Editing an antibody against a Mesorhizobium TonB domain

The surface this antibody covered consisted of two helices, a largely hydrophobic loop and neighbouring strands on a TonB C-terminal domain-containing protein from Mesorhizobium. All structures and outcomes here were computed, and none was measured in an experiment.

Target sequence: MRAVVVLGLIICAGTARASELEVLLSEKIGGCLVIPVDIATPFKVTFEVTLDKADKAQTVAVVAYEPLSESMAKAAPILAHGVKRCWPQGIKTNPVRFTFSMDE

Starting antibody Fv: VH: EVQLQQSGPELVKPGASVKISCKASGYTYTYSSINWVKQSHGKSLEWIGDIGPYSGSASYNQKFKARATLTVDKSSSTAYMELRSLTSEDSAVYYCVKIGGRDDHRFNREVWGTGTTVTVSS VL: DIVMTQSPASLAVSLGQRATISCRASKSDDDDEFSYLHWYQQKPGQPPKLLIYLASNLESGVPVRFSGSGSGTDFTLNIHPVEEEDVATYYCQHLSPDPWTFGSGTKLEIK

Structure prediction before any mutation:
């Protein structure tokens, strides 16, 4: 069994590359987020983040999560709160949709 | 298992600089942050700043921003913290702390380095 | 910055008894749902080890004789029953997004 943490950014329309935005979010969110110990891997949560005029996270909505379990239903709001709290400076894209995942 | 090996103890004079290394082993991905923490003897801990190990993007506690520089060498998986214009108040143990990222088949929230003792004496 | 005031500075407890350690934050962290406060144990010559996350949750592998409680500005770590291996210094940490702030520590000894 191999546990891998993967933080991915879904970029709509056009060519998707490992961008500066994806790397920045991966490092800042992954290095800040508090993940409850009772979440089973693998899991994914997709967030949509809107920014205010100062480029701070204003809202973080849970768009989807997998698996559809009671533990993930409880965890997703906790993770969304963490995404808002951990949102890095310097991101101009508004809104941002991305998937945080933790594979095996 | 991820381990953070820090460089050995430093004895330096006031006004000098020190550069401490933090080398990760067992590391295959970087979706994490490397944080640096100062612990004065018998006292609390202070956050110095963080750095993204692949982006090189650093953030600093305002208290240290003028004197600290965080860098990474991706090829050797080594993070560095340089502290300049040292005074006796800088005598402390300095830790690197990896938050996030992959660990040896288990989720880990954080990994602390071995610590580097810096002694500033006249 | 949120300033953490930790008490007592040192504590001597008989084996099997209860140790109670307090942290007070200078202001609430503006979170209406979660308390972003961690508790750490540090044994001599070692880096800190996470015990409790988000005020009351045990980290993996931490014995249930450790417990955390509190919200808003007042937080408590309890150790019951105290064992010899619990001799250490304990720190609270507030996870302000920037910077992290720590309490001054409580040294626990066995009397």
């Amino acid at each position: 069994m191999r546990a891998v943490v993967v933080l991915g950014l879904i970029i709509c329309a056009g060519t998707a590359r490992a961008s500066e935005l994806e790397v920045l979010l991966s490092e800042k969110i992954g290095g800040c987020l508090v993940i409850p110990v009772d979440i089973a891997t693998p899991f994914k949560v997709t967030f949509e983040v809107t920014l205010d005029k100062a480029d701070k996270a204003q809202t973080v909505a849970v768009v989807a999560y997998e698996p559809l379990s009671e533990s993930m239903a409880k965890a997703a709001p906790i993770l969304a709160h963490g995404v808002k709290r951990c949102w890095p400076q310097g991101i101009k894209t508004n809104p941002v949709r991305f998937t945080f995942s933790m594979d095996e | 298992e991820v381990q953070l090996q820090q460089s050995g103890p430093e004895l330096v004079k006031p006004g000098a600089s020190v550069k401490i290394s933090c080398k990760a082993s067992g590391y295959t991905y970087t979706y994490s942050s490397i944080n640096w923490v100062k612990q004065s003897h018998g006292k609390s801990l202070e956050w110095i700043g963080d750095i993204g190990p692949y982006s090189g993007s650093a953030s600093y506690n305002q208290k240290f921003k003028a004197r600290a520089t965080l860098t990474v060498d991706k090829s050797s998986s080594t993070a560095y913290m340089e502290l300049r214009s040292l005074t006796s108040e800088d005598s402390a143990v300095y830790y690197c702390v990896k938050i996030g990222g992959r660990d040896d088949h288990r989720f880990n929230r954080e990994v602390w380095g071995t610590g580097t003792t810096v002694t500033v004496s006249s | 910055d949120i300033v953490m005031t930790q008490s007592p500075a040192s504590l001597a407890v008989s084996l099997g008894q209860r140790a109670t350690i307090s942290c007070r934050a200078s202001k609430s962290d503006d979170d209406d749902e979660f308390s972003y406060l961690h508790w750490y144990q540090q044994k001599p010559g070692q880096p800190p080890k996470l015990l409790i996350y988000l005020a009351s949750n045990l980290e993996s592998g931490v014995p249930v004789r450790f417990s955390g409680s509190g919200s808003g500005t007042d937080f408590t770590l309890n150790i019951h029953p105290v064992e010899e291996e619990d001799v250490a210094t304990y720190y609270c940490q507030h996870l302000s997004p920037d910077p992290w702030t720590f309490g001054s520590g409580t040294k626990l000894e066995i009397k």

Heavy- and light-chain residues carry the prefixes H: and L:, while unprefixed residues belong to the target. Numbering is sequential along each chain.

At the start, the heavy chain met E27 and K28 on one helix, while the light chain lay against loop residues V34 and P36 and helix residues H81 and R85. A script chose the edits, and each variant was built on and compared with the best design so far, the parent sequence.

With H:Y31L+H:S32D+H:S59N, predicted affinity was far lower. H:Y31 had rested against S26, and the serines had grazed E27 and K28. The variant could not be placed reliably, so its contacts are unknown. An aspartate near E27 may have been repelled, but no single edit can be blamed.

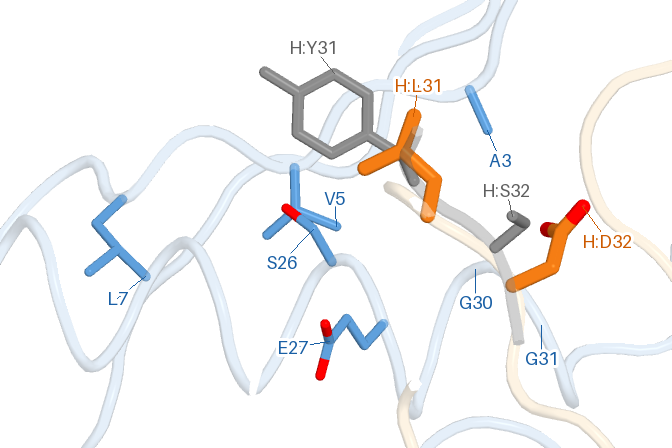
H:Y31L+H:S32D near S26, E27, G30 and G31, with old side chains gray, new ones orange and target residues blue. Throughout, dashed lines are the polar contacts of just the one model drawn; the text follows the consensus of the predictions, so the two can differ.

H:D103R left computed binding about the same. The aspartate had no lasting contact, and the arginine only brushed the target's E104. Nearby, H:R109 settled against I35 while H:F107 left M102. The edit was not kept.

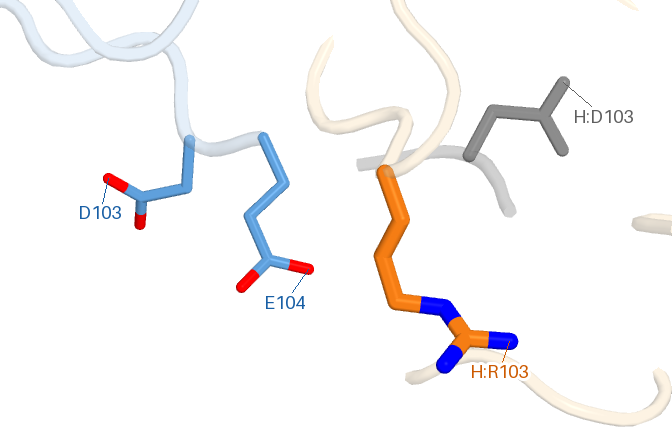
H:D103R near the target's D103 and E104, with the old binder laid onto the new pose.

H:T30I+H:P53M+L:Y36E ranked level with the parent sequence, which stayed in place. L:E36 traded the tyrosine's hydrogen bond to H81 for a salt bridge with R85, while both heavy-chain positions loosened their contact with E27. The pose shifted, and gains and losses may have cancelled.

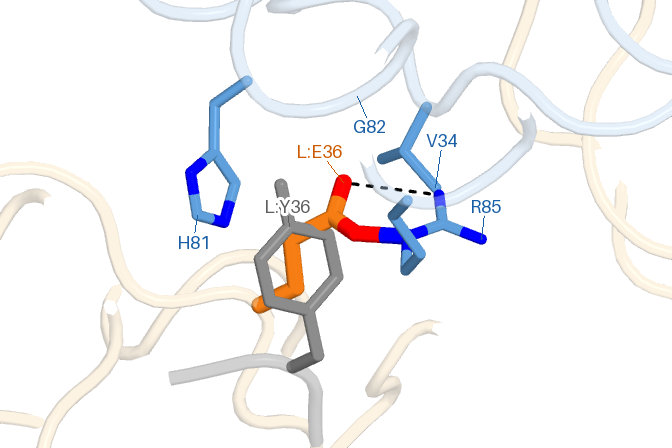
L:Y36E beside V34, H81 and R85.

H:D104E was predicted to stabilize the complex and entered the parent sequence. The aspartate had made no consistent contact, and the longer glutamate merely grazed D38, which hardly explains the gain. The benefit may have come from a shift in pose, in which H:N108 gained hydrogen bonds to the backbone of G30 and L33, although L:F34 and L:Y36 let go of H81.

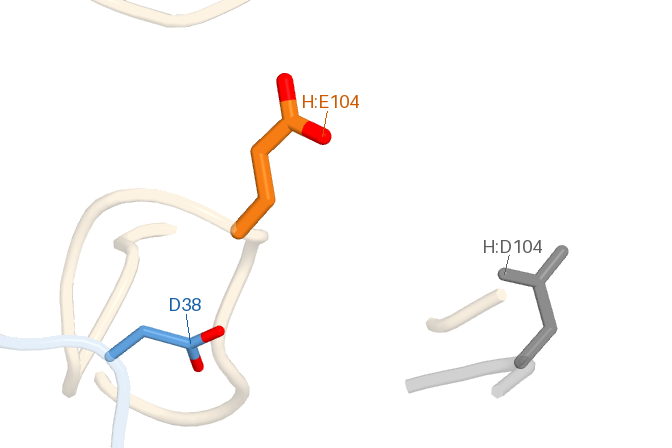
H:D104E near D38, with the old binder laid onto the new pose.

H:R102I sent computed binding sharply down. The arginine had hydrogen-bonded to the backbone of I39 and leaned on T41, whereas the variant had no dependable pose. Isoleucine is shorter and its side chain cannot donate a hydrogen bond, suggesting that reach and polarity mattered here.

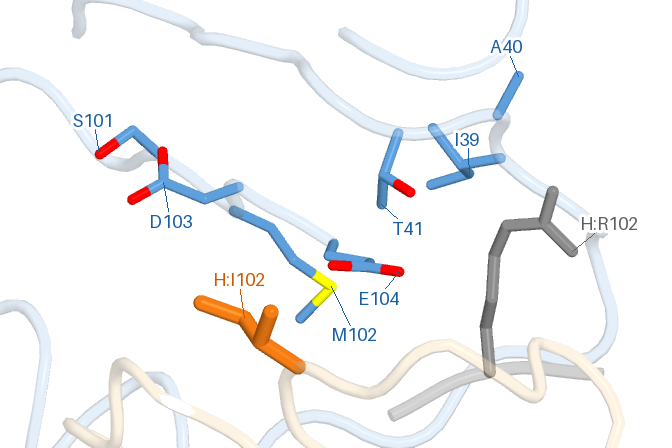
H:R102I near I39, T41 and M102, with the variant laid onto the earlier pose.

The predicted effect of H:R106M was negative. Arginine had lightly touched I35 and V37, while methionine held no contact. As the pose moved, L:Y36 recovered its bond to H81, but the bonds from H:N108 to G30 and H:S57 to K28 disappeared, so the cost may have been indirect.

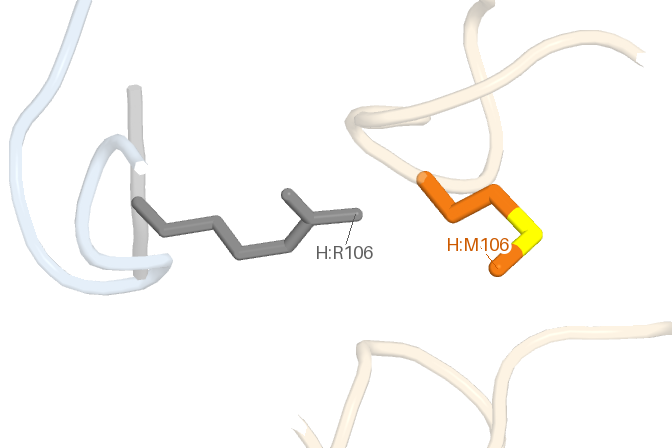
H:R106M with the old binder laid onto the new pose and no target residue close enough to draw.

H:S32R+H:S33N+H:H105I ranked worse. H:R32 only skimmed E27, as serine had, despite its complementary charge. H:N33 sat more closely against E27, and H:I105, like the histidine, found no partner. The shifted pose lost the backbone bonds of H:N108 to G30 and L33, a plausible reason for the decline.

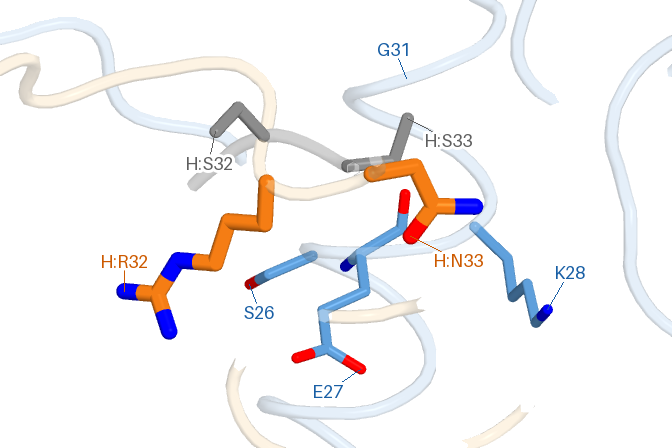
H:S32R+H:S33N beside S26, E27, K28 and G31.

H:Y31S+H:H105P+H:R106N was predicted to destabilize the complex greatly. The tyrosine had covered V23, S26 and E27, a stretch of helix that the small serine scarcely reached. Neither of the other new residues engaged the target, and H:N108 lost its bond to G30. Removing the ring could have hurt, as could constraining the loop with proline.

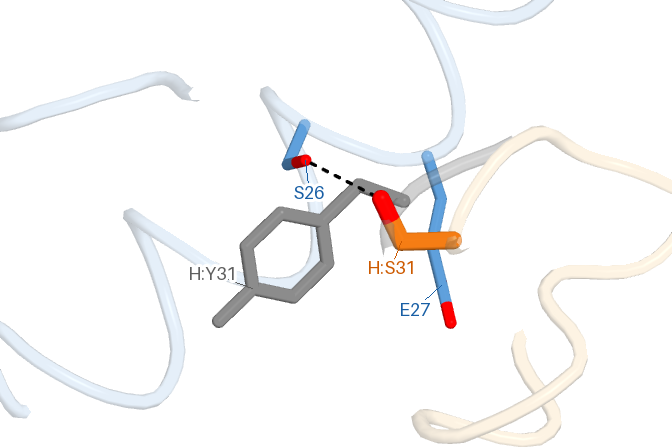
H:Y31S beside S26 and E27, with the old binder laid onto the new pose.

For H:D103R+L:E33F+L:F34Y, predicted affinity was higher, and all three edits were carried forward. Where L:E33 had no stable partner, phenylalanine lay against I78 and H81. L:Y34 kept its predecessor's contact with I78 and exchanged P36 for V34, while H:R103, like the aspartate, made no lasting contact. Added aromatic packing may have outweighed the withdrawal of H:F107 from I35, F43 and M102, though neither light-chain edit was tested alone.

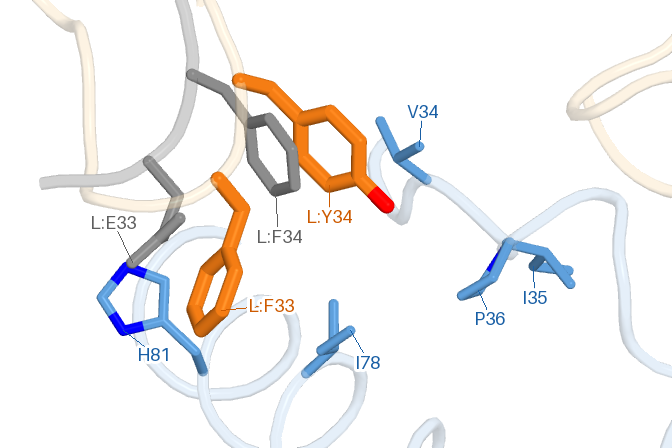
L:E33F+L:F34Y among V34, P36, I78 and H81.

Computed binding went down with H:R102E. In this parent sequence the arginine only brushed I35 and the target's E104. Glutamate lost even those contacts, and H:S59 lost its bond to K28. An acidic side chain may be unwelcome near E104, and like isoleucine it lacks arginine's hydrogen-bond donors.

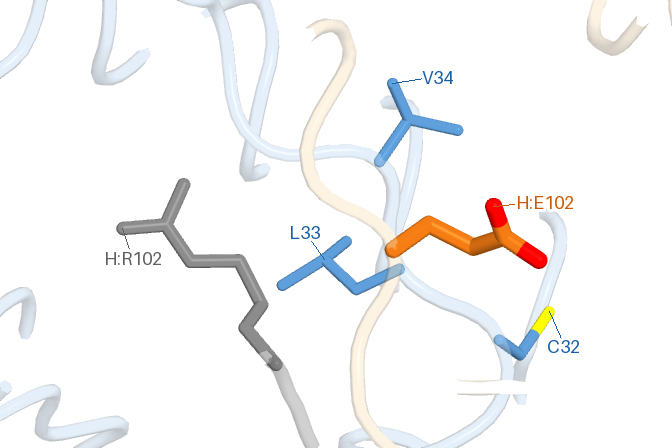
H:R102E with C32, L33 and V34, the old binder laid onto the new pose.

L:L95H had a positive predicted effect and joined the parent sequence. Histidine preserved leucine's backbone hydrogen bond to R85 and added packing against C32 and V34. The pose also adjusted, giving H:R102 a salt bridge with D38 and H:F107 a backbone-to-backbone bond with I35. The flat ring may have seated the light chain in a way that helped the heavy chain reach the loop.

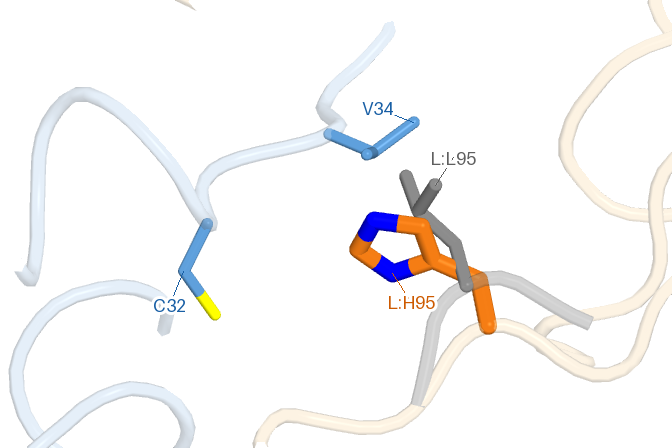
L:L95H beside C32 and V34.

L:S96K made little difference to predicted affinity and was set aside. Serine and lysine both just grazed R85, so the longer, charged side chain found no new partner. Elsewhere, L:Y34 slipped off I35.

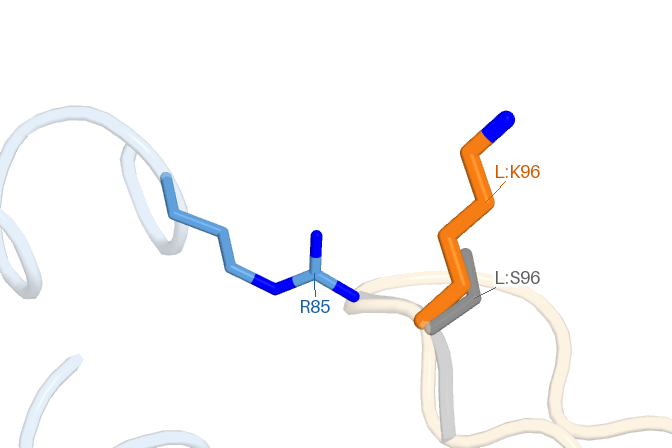
L:S96K near R85.

H:F107L ranked about equal to the parent sequence and was not adopted. Phenylalanine had nestled among L33, I35, I39, F43 and M102. Leucine retained I39, M102 and the backbone bond to I35, while H:H105 and H:N108 gained backbone bonds to V37 and L33. These may have compensated for the smaller hydrophobic side chain.

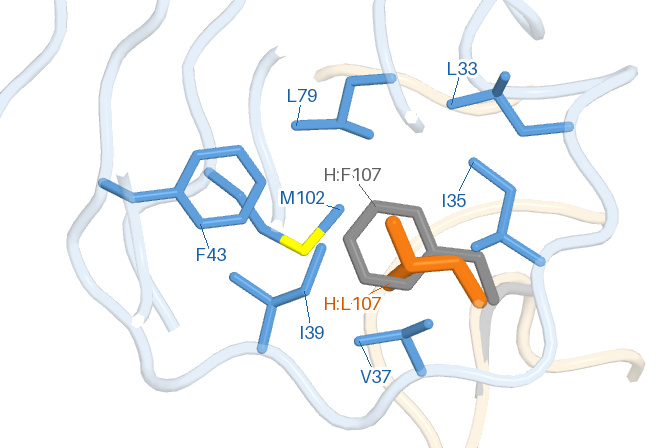
H:F107L among L33, I35, I39, F43 and M102.

L:H95V lowered predicted affinity. Valine kept the backbone bond to R85 but gave up C32 and V34, and the links from H:R102 to D38 and H:F107 to the I35 backbone vanished. With leucine and valine both ranking below histidine, the ring's shape or polarity seemed to count for more than hydrophobicity alone.

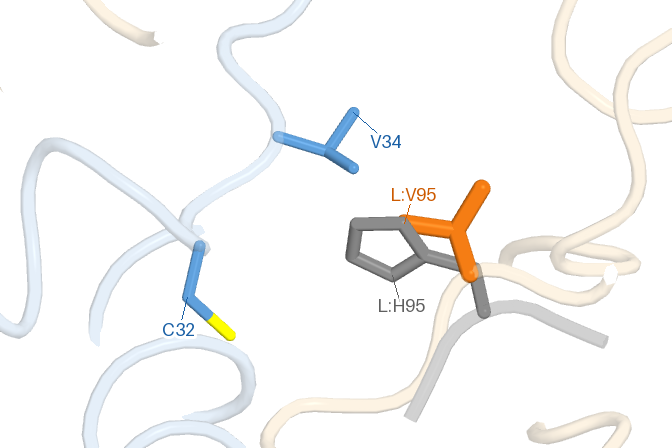
L:H95V beside C32 and V34.

L:Y36K ranked far worse. Tyrosine had hydrogen-bonded to H81 and lain against R85, whereas lysine bonded to the backbone of C32. L:D31 gained a salt bridge with R85, but the heavy chain again lost its bonds to D38 and I35. Since glutamate had been tolerated here in an earlier combination, positive charge near R85 is a likelier culprit than loss of the ring alone.

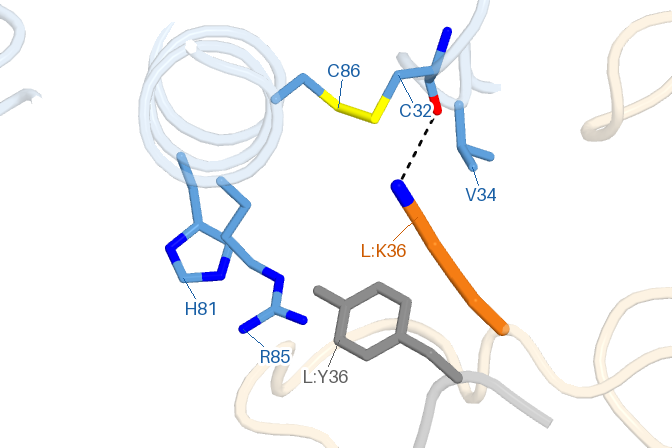
L:Y36K among C32, V34, H81 and R85.

With H:Y54R+H:G101F+H:F107Y, computed binding fell. H:R54 kept the backbone bond to E27 and added contact with V23, while H:F101 brushed E104 where glycine had brushed M102. H:Y107 lost the whole hydrophobic patch and the bond to I35. Its hydroxyl may have been hard to bury there, though the accompanying edits could also have displaced it.

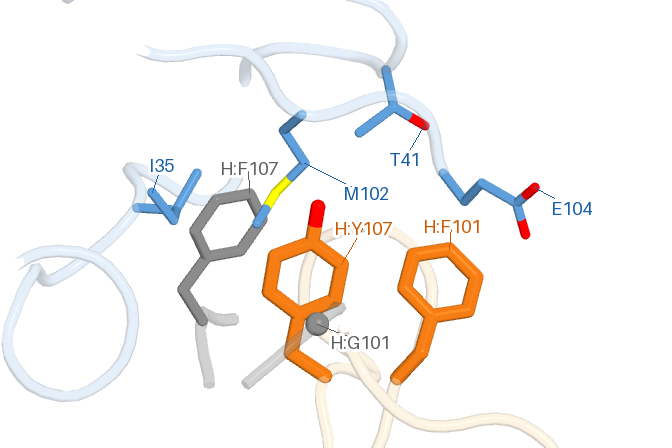
H:G101F+H:F107Y near I35, T41, M102 and E104, with the old binder laid onto the new pose.

The predicted effect of L:L54Y was strongly negative. Leucine had fitted against both V34 and P36, but tyrosine held only V34. In the altered pose, H:R102 lost its bonds to D38 and I39, and H:F107 its bond to I35. The larger ring probably fitted this part of the loop poorly.

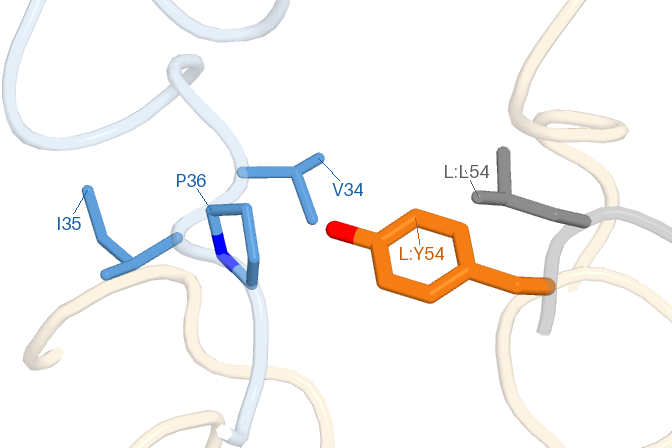
L:L54Y beside V34, I35 and P36.

H:P53T+H:Y54R+H:G101F was predicted to destabilize the complex. H:T53 made a backbone bond to E27, which proline had only skimmed, and H:R54 maintained the existing one. H:F101 spread over G30, F100 and M102, well beyond glycine's reach. Yet the bonds from H:R102 and H:F107 to the loop broke, suggesting that the new packing came at the expense of more useful contacts.

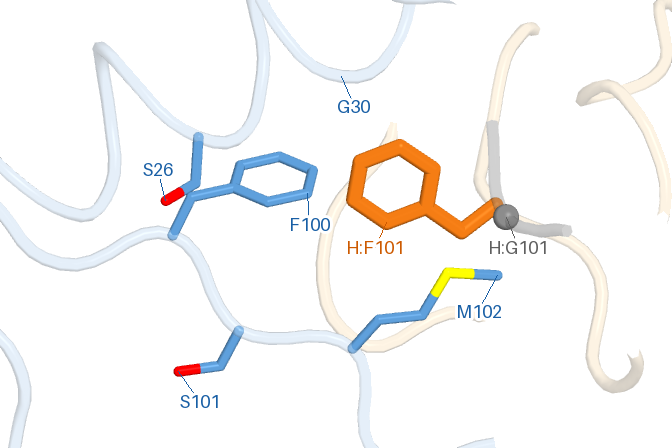
H:G101F among G30, F100, S101 and M102.

The best design overall carried H:D103R+H:D104E+L:E33F+L:F34Y+L:L95H. It ranked far better than the start, and its interface was predicted with confidence.

Final sequence: VH: EVQLQQSGPELVKPGASVKISCKASGYTYTYSSINWVKQSHGKSLEWIGDIGPYSGSASYNQKFKARATLTVDKSSSTAYMELRSLTSEDSAVYYCVKIGGRREHRFNREVWGTGTTVTVSS VL: DIVMTQSPASLAVSLGQRATISCRASKSDDDDFYSYLHWYQQKPGQPPKLLIYLASNLESGVPVRFSGSGSGTDFTLNIHPVEEEDVATYYCQHHSPDPWTFGSGTKLEIK

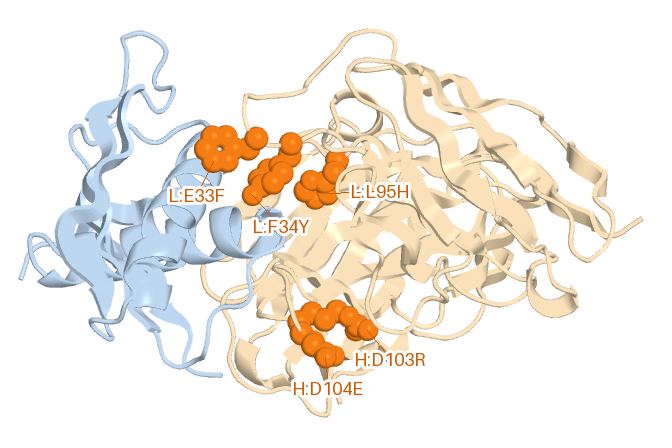
The final complex, with the target pale blue, the binder pale orange and side chains that differ from the start as orange spheres.

The predictions favored a binder that held both helices while fitting closely along the target's loop. On the first helix, that meant the ring of H:Y31 over V23, S26 and E27, with H:D50 and nearby serines supplying polar partners for K28 and E27. On the other, it meant aromatic L:F33 and L:Y36 against H81 and R85, supported by acidic L:D29 and L:D31.

Along the loop, they favored histidine at L:95 against C32 and V34, a compact leucine at L:54 against V34 and P36, and arginine at H:102 reaching D38 and the I39 backbone. H:N108 supplied hydrogen bonds to the target's backbone, and H:107 suited a nonpolar side chain, either phenylalanine or leucine. They argued against lysine at L:36, tyrosine at L:54, valine at L:95, isoleucine or glutamate at H:102 and methionine at H:106, and more generally against new contacts gained at the cost of the heavy chain's bonds to the loop.